# Interface changes in a minibinder designed against a Pseudomonas RES domain protein

## The starting design and its pose

The starting design was a helical minibinder of 81 residues, modelled against a RES domain-containing protein from Pseudomonas. All structures, and all judgements of whether a change strengthened, weakened or preserved binding, were computed rather than measured.

Target sequence: MNPLPWDKHWYAWRLDPEVYGGTWDSGIGSKLKGGRWNIPGRRVVYASVDPSSAILEVAANRSFDALDREPYVLTCFEVISDAKVKIVQPEEVPNPYWLSPAQPSPNQQLFADALLAEHPFVLIPSAATRHSWNLLVSCDLAEGQFRMVSQERFGLDTRLLAEMALV

Starting binder sequence: MKEEMEELIEQVREVIKNGKNDPEAERKLLSALRVYRIYSRRVETEKNPEKKAFAKNLSEKAKEMAETLLEELKEQQKERQ

Folding the sequences together gives this model.
Amino acid sequence: MNPLPWDKHWYAWRLDPEVYGGTWDSGIGSKLKGGRWNIPGRRVVYASVDPSSAILEVAANRSFDALDREPYVLTCFEVISDAKVKIVQPEEVPNPYWLSPAQPSPNQQLFADALLAEHPFVLIPSAATRHSWNLLVSCDLAEGQFRMVSQERFGLDTRLLAEMALV
Amino acid sequence: MKEEMEELIEQVREVIKNGKNDPEAERKLLSALRVYRIYSRRVETEKNPEKKAFAKNLSEKAKEMAETLLEELKEQQKERQ
């Protein structure tokens, strides 16, 4: 999937527990603990360019039961049309195994954190949903350049849990 | 679609049975498979066109994620032999 055109409004999605829906744009978790693409100290919002990918990121990284046990919200936000976005191709990542489910390498984190120090928005191909992108927002640099469009409750239909146990 | 789902489930069972998989990759595969199964059924019962299109998109992406992880696990098992 190709990135959105430079001069168009961008939309991105993220899924959060409802209790944290009001702080969807804070980047506090990534600042405190780092993330796949940043070291601790930088407020970074991780998002997907489509809502299905945002849901699958959470489903893949948390237990399936977590999505059932508490309410979640799906936040859609937009990025202003003249925002500067750095696009990272897979071959630019200094870890050829960056799709690995293990902890991200320090080199991978330092590489992307350096980009987030200079670019308010970074697009990186999604490891979880091939042919889609993650949008990383460097919160301090991106202030005033992105805003919520909608936030709605999301939940899986749990009536299929007994059937899922057969796998 | 139902036939494809049954084939995918059987391949997943075989990969799990062969064992020695990376636990995180296996968990992600199972999570993707569950999303695929749930939303494939939602497509069949949903009457609202927008919700149906959403369920179809989510099920298709979940299927793709599961197939990718399955192939990666199969490759890893072949390299250990």

The binder faced the target mainly with helices 2 and 3. On helix 2, R27, K28 and S31 lay along target A59 to N61, while R34, V35 and I38 gathered around target F64. On helix 3, F54, L58 and M65 covered target P51, I55 and L56. Below, target residues are always marked as such, and all others belong to the binder. Each step was compared with its parent sequence, the best design at that point.

## The faces of helices 2 and 3

With L to H at position 58, predicted binding came out far weaker than for the parent sequence. L58, on helix 3, had rested against target S52, I55 and L56. The variant could not be placed with confidence, so its contacts were unknown, but a polar ring probably suited this largely aliphatic patch poorly. Leucine was retained.

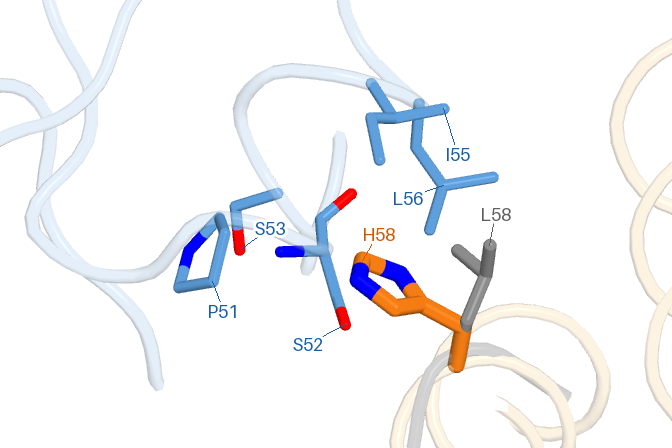
L to H at position 58, laid onto the parent's pose near target S52, I55 and L56, with the old side chain gray, the new one orange and target residues blue. The close-ups each come from a single predicted structure, whose polar contacts are dashed; the text goes by what most predictions agree on, which may be fewer bonds.

Changing R to S at position 13 and R to D at position 27 was a large predicted loss for binding, and the pair was dropped. Both arginines had donated hydrogen bonds to the target backbone, R13 from helix 1 to target L166 and R27 from helix 2 to target A60. S13 only grazed target L166, and D27 found no stable partner. Serine is short and aspartate cannot normally donate to a carbonyl, so either change could have been responsible.

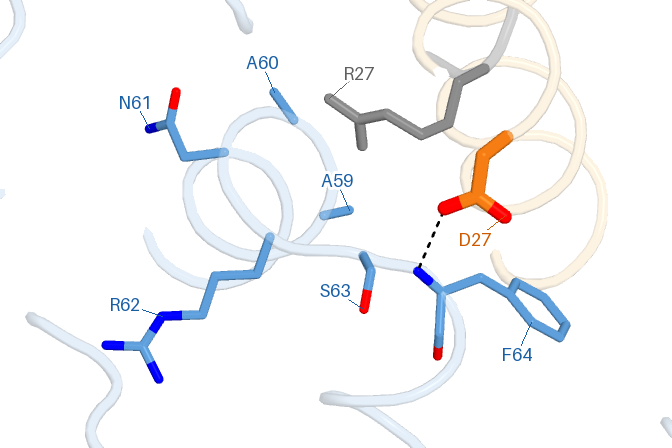
R to D at position 27, beside target A60, N61 and S63.

For R to E at position 37 with R to M at position 41, both on helix 2, the computed call was that binding went down. E37 touched target L161 in place of target M164 and V167. M41 still lay against target L160, but a neutral side chain could not keep the salt bridge to target E163. That lost charge pair was a plausible cause, though it was not tested alone. The parent sequence stood.

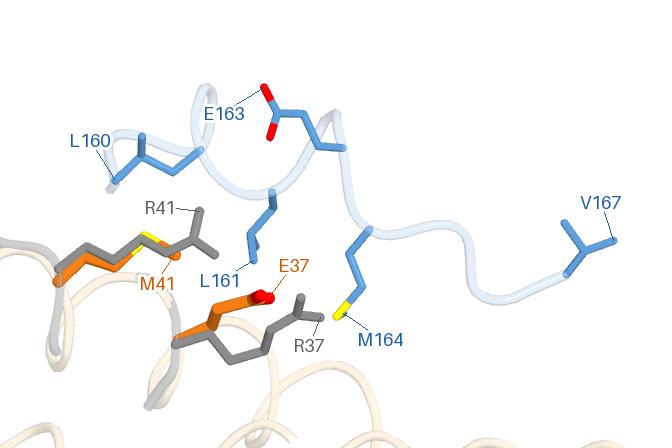
R to E at position 37 and R to M at position 41, with target L160, L161, E163 and M164.

The change of R to Y at position 27 together with K to H at position 28 hurt predicted binding badly and was discarded. R27 had bonded to the backbone of target A60, and K28 had leaned on target A60 and P101, close to the like charge of target R36. No reliable pose emerged for the variant. Any relief of that repulsion was apparently outweighed, perhaps because rings fitted less well than flexible chains.

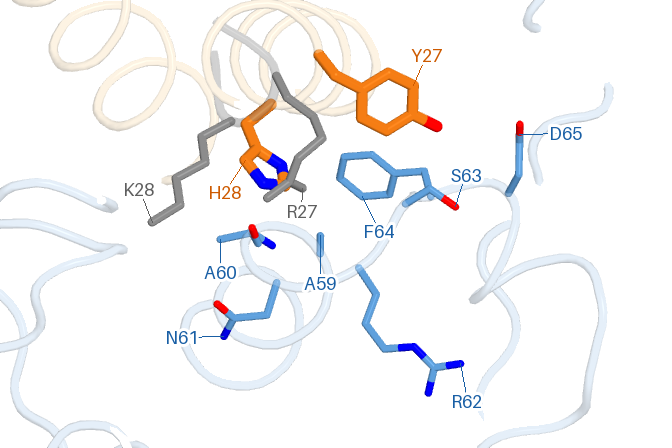
R to Y at position 27 and K to H at position 28, along target A59 to D65.

With M to I at position 65, modelled binding came out far weaker, and methionine stayed. M65 had reached from helix 3 to target L56 and A128, whereas the variant's placement was uncertain. Both side chains are nonpolar, so shape was the likelier problem: isoleucine is shorter and branches next to the backbone.

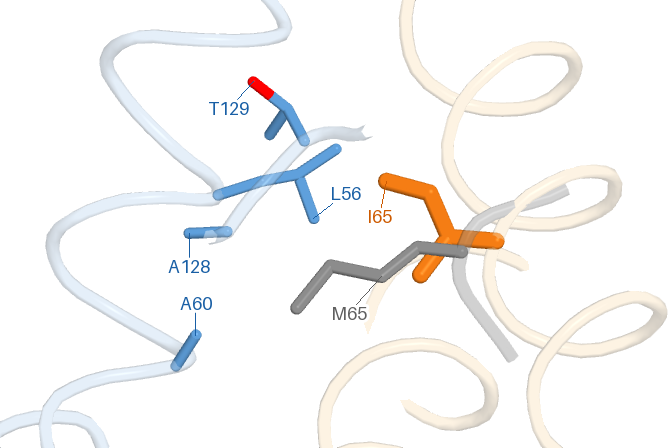
M to I at position 65, near target L56, A60 and A128.

Changing L to S at position 58 and K to A at position 61 was a predicted loss for binding. S58 hydrogen-bonded to target S52 but gave up the packing against target I55 and L56. A61 touched target T129 instead of target D50 and S52, and N57 lost its bond to target S52. The new polar contacts seemed a poor trade for leucine's nonpolar surface, although position 61 may have shared the cost. Neither change was kept.

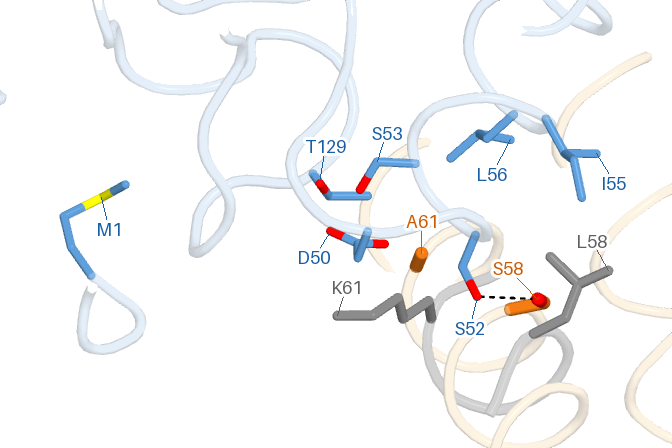
L to S at position 58 and K to A at position 61, with target S52, I55, L56 and T129.

## The polar rim and the surface around target L56

For D to M at position 22 with K to Y at position 28, the prediction was that binding fell sharply, and the parent sequence stood. D22, in a loop, had only brushed target P101, and M22 made no lasting contact. Y28 kept the packing against target A60 and P101 and added a hydrogen bond to target N61. These contacts did not explain the loss.

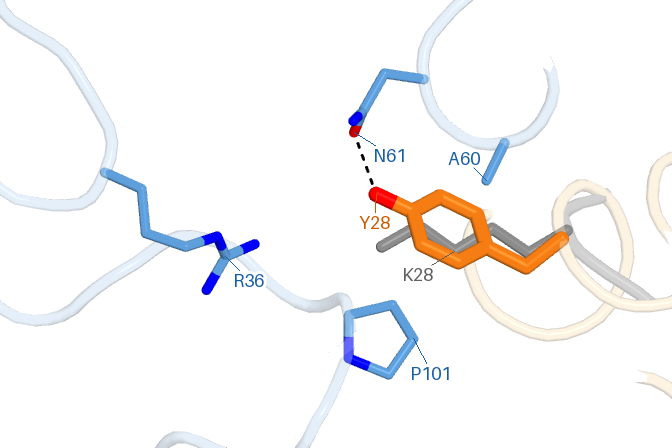
K to Y at position 28, among target R36, A60, N61 and P101.

The change of R to K at position 42 together with N to D at position 57 helped predicted binding, and both entered the parent sequence. On helix 2, R42 had scarcely reached target D157, whereas K42 formed a salt bridge with it. On helix 3, D57 preserved the hydrogen bond to target S52 but brought a negative charge near target D50. The salt bridge looked the more favorable feature, but this step could not separate the two changes.

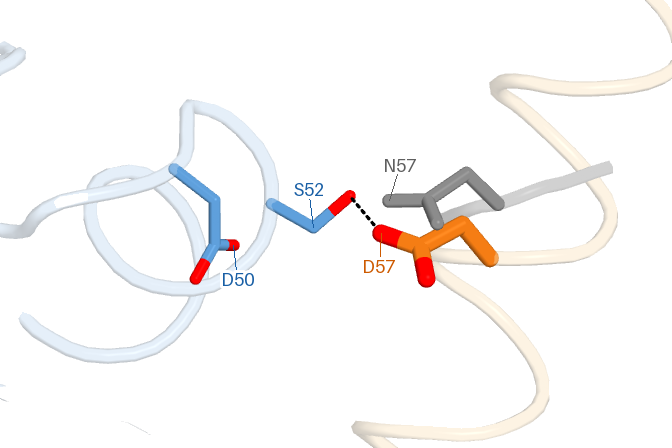
N to D at position 57, beside target D50 and S52.

With V to I at position 35 and T to Y at position 68, computed binding came out stronger than for the parent sequence. I35 met target L56 and F64 as valine had, with one more carbon to bury. T68 had touched target P101 in the parent, while Y68 both lay against target R130 and hydrogen-bonded to it, as a ring bearing a hydroxyl can. Either could have supplied the gain, and both were carried forward.

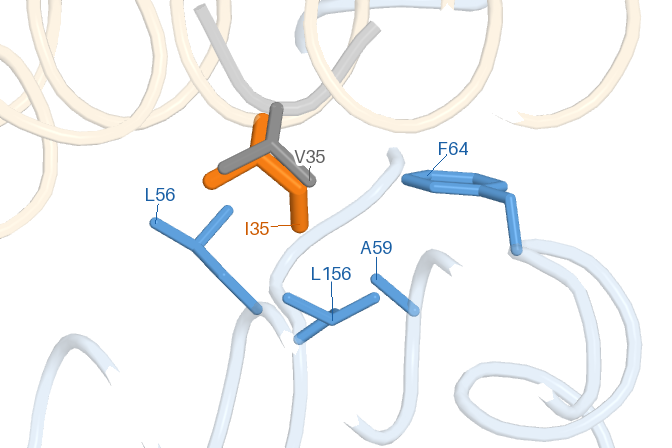
V to I at position 35, among target L56, A59, F64 and L156.

Changing K to M at position 28 and D to S at position 57 was a large loss for predicted binding, and neither was adopted. Each removed a charge from beside a like charge, on target R36 and D50 respectively, and S57 still bonded to target S52. M28 kept the packing against target A60 and P101, but lacked the hydrogen bond that lysine made to the backbone of target P101 in this parent. Contacts from V12 and L30 to target V167 also vanished. The lysine's amino group may have been worth more than its repulsion cost, although serine could also have contributed.

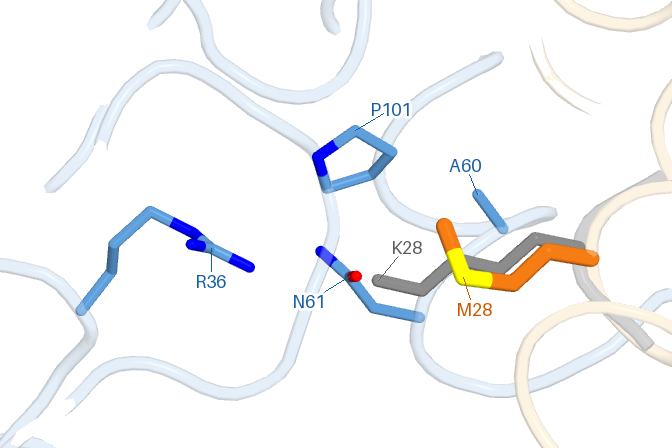
K to M at position 28, with target R36, A60 and P101.

For A to I at position 32, the computed call was that binding went up, and the change joined the parent sequence. Alanine had made no consistent contact, whereas isoleucine reached from helix 2 to target L56, A59 and A60. S31 lost its hydrogen bond to the backbone of target A59, and I38 gained contact with target L156. This single change probably worked by filling unused space over a nonpolar surface.

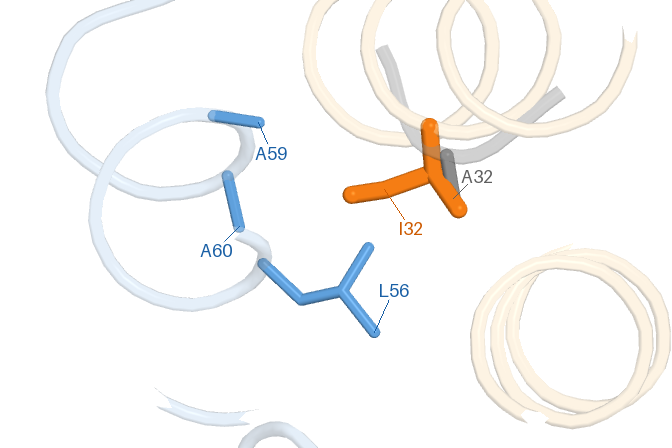
A to I at position 32, facing target L56, A59 and A60.

## The flanks near target R130, L161 and S52

The change of M to F at position 65 together with Y to T at position 68 was about neutral for predicted binding and was not kept. F65 held on to target A128 and added target A60, while T68 lost tyrosine's contact with target R130. A gain and a loss may have cancelled, or both effects may have been small. In this setting, position 65 accommodated a large side chain that does not branch beside the backbone.

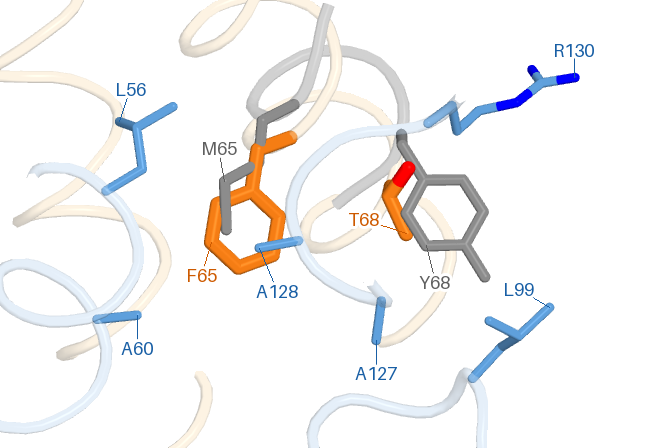
M to F at position 65 and Y to T at position 68, with target A60, A128 and R130.

With R to L at position 37 and I to L at position 38, modelled binding came out about equal to that of the parent sequence, which was retained. L37 touched target M164 and L166 instead of target L161. L38 kept isoleucine's partners, target F64, L156 and L161, and added target L160. This hydrophobic patch appeared to accept either isomer.

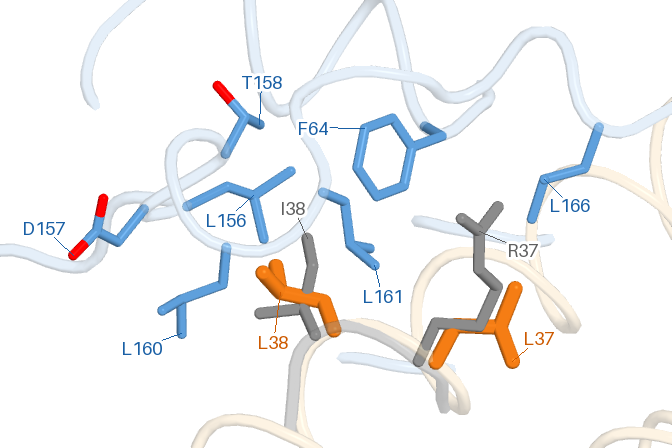
R to L at position 37 and I to L at position 38, near target F64, L156, L161 and L166.

Changing D to N at position 57 was binding-neutral in the prediction, so aspartate remained. Asparagine kept the hydrogen bond to target S52 without placing a charge near target D50. Charge here seemed to matter little, which pointed to K42 as the likelier source of the earlier paired gain, although the surrounding sequence had since changed.

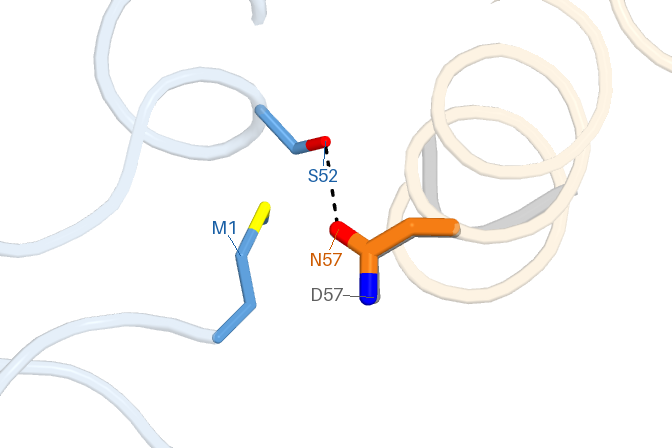
D to N at position 57, with target M1 and S52.

For R to H at position 37, the call was that predicted binding stayed flat, and arginine was kept. Histidine rested against target L161 just as arginine had. The tolerance of histidine and leucine here hinted that the earlier loss with E37 and M41 arose at position 41, though a penalty specific to glutamate was not excluded.

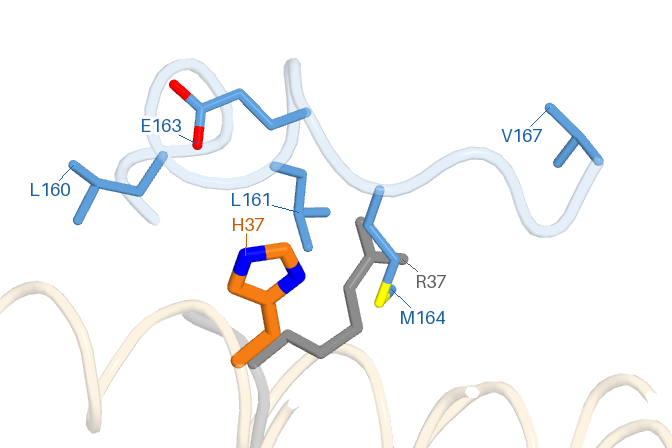
R to H at position 37, near target L160, L161 and M164.

## What the target wants from a binder

The best design came from the step that changed A to I at position 32. It also carried V to I at position 35, R to K at position 42, N to D at position 57 and T to Y at position 68. Its predicted binding was far stronger than that of the starting design, and its interface was modelled with confidence.

Final binder sequence: MKEEMEELIEQVREVIKNGKNDPEAERKLLSILRIYRIYSRKVETEKNPEKKAFAKDLSEKAKEMAEYLLEELKEQQKERQ

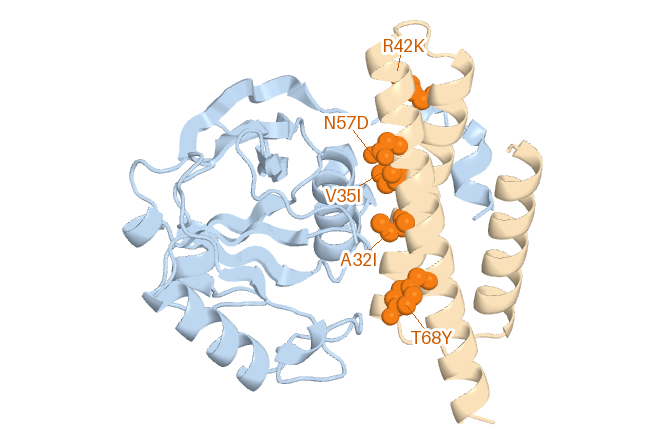
The whole final complex, with the target pale blue, the binder pale orange and side chains that differ from the start as orange spheres.

The predictions favored a well-filled nonpolar center. I32, I35 and I38 covered target L56, A59, A60, F64 and L156, while F54 and L58 covered the patch around target I55. Position 58 did best with leucine, and position 65 with methionine or possibly phenylalanine.

Around that center, they favored keeping long, basic side chains at positions 27, 28 and 41, though these were changed only in pairs. K42 and Y68 each arrived in a paired gain. In the final model Y68 lay against target R130, and K42 rested on target L160 without its earlier salt bridge. Position 57 accepted aspartate or asparagine as a partner for target S52, and position 37 accepted arginine, histidine or leucine.

The predictions argued against polar residues at position 58, isoleucine at position 65, and replacing K28 merely because a like charge lay nearby.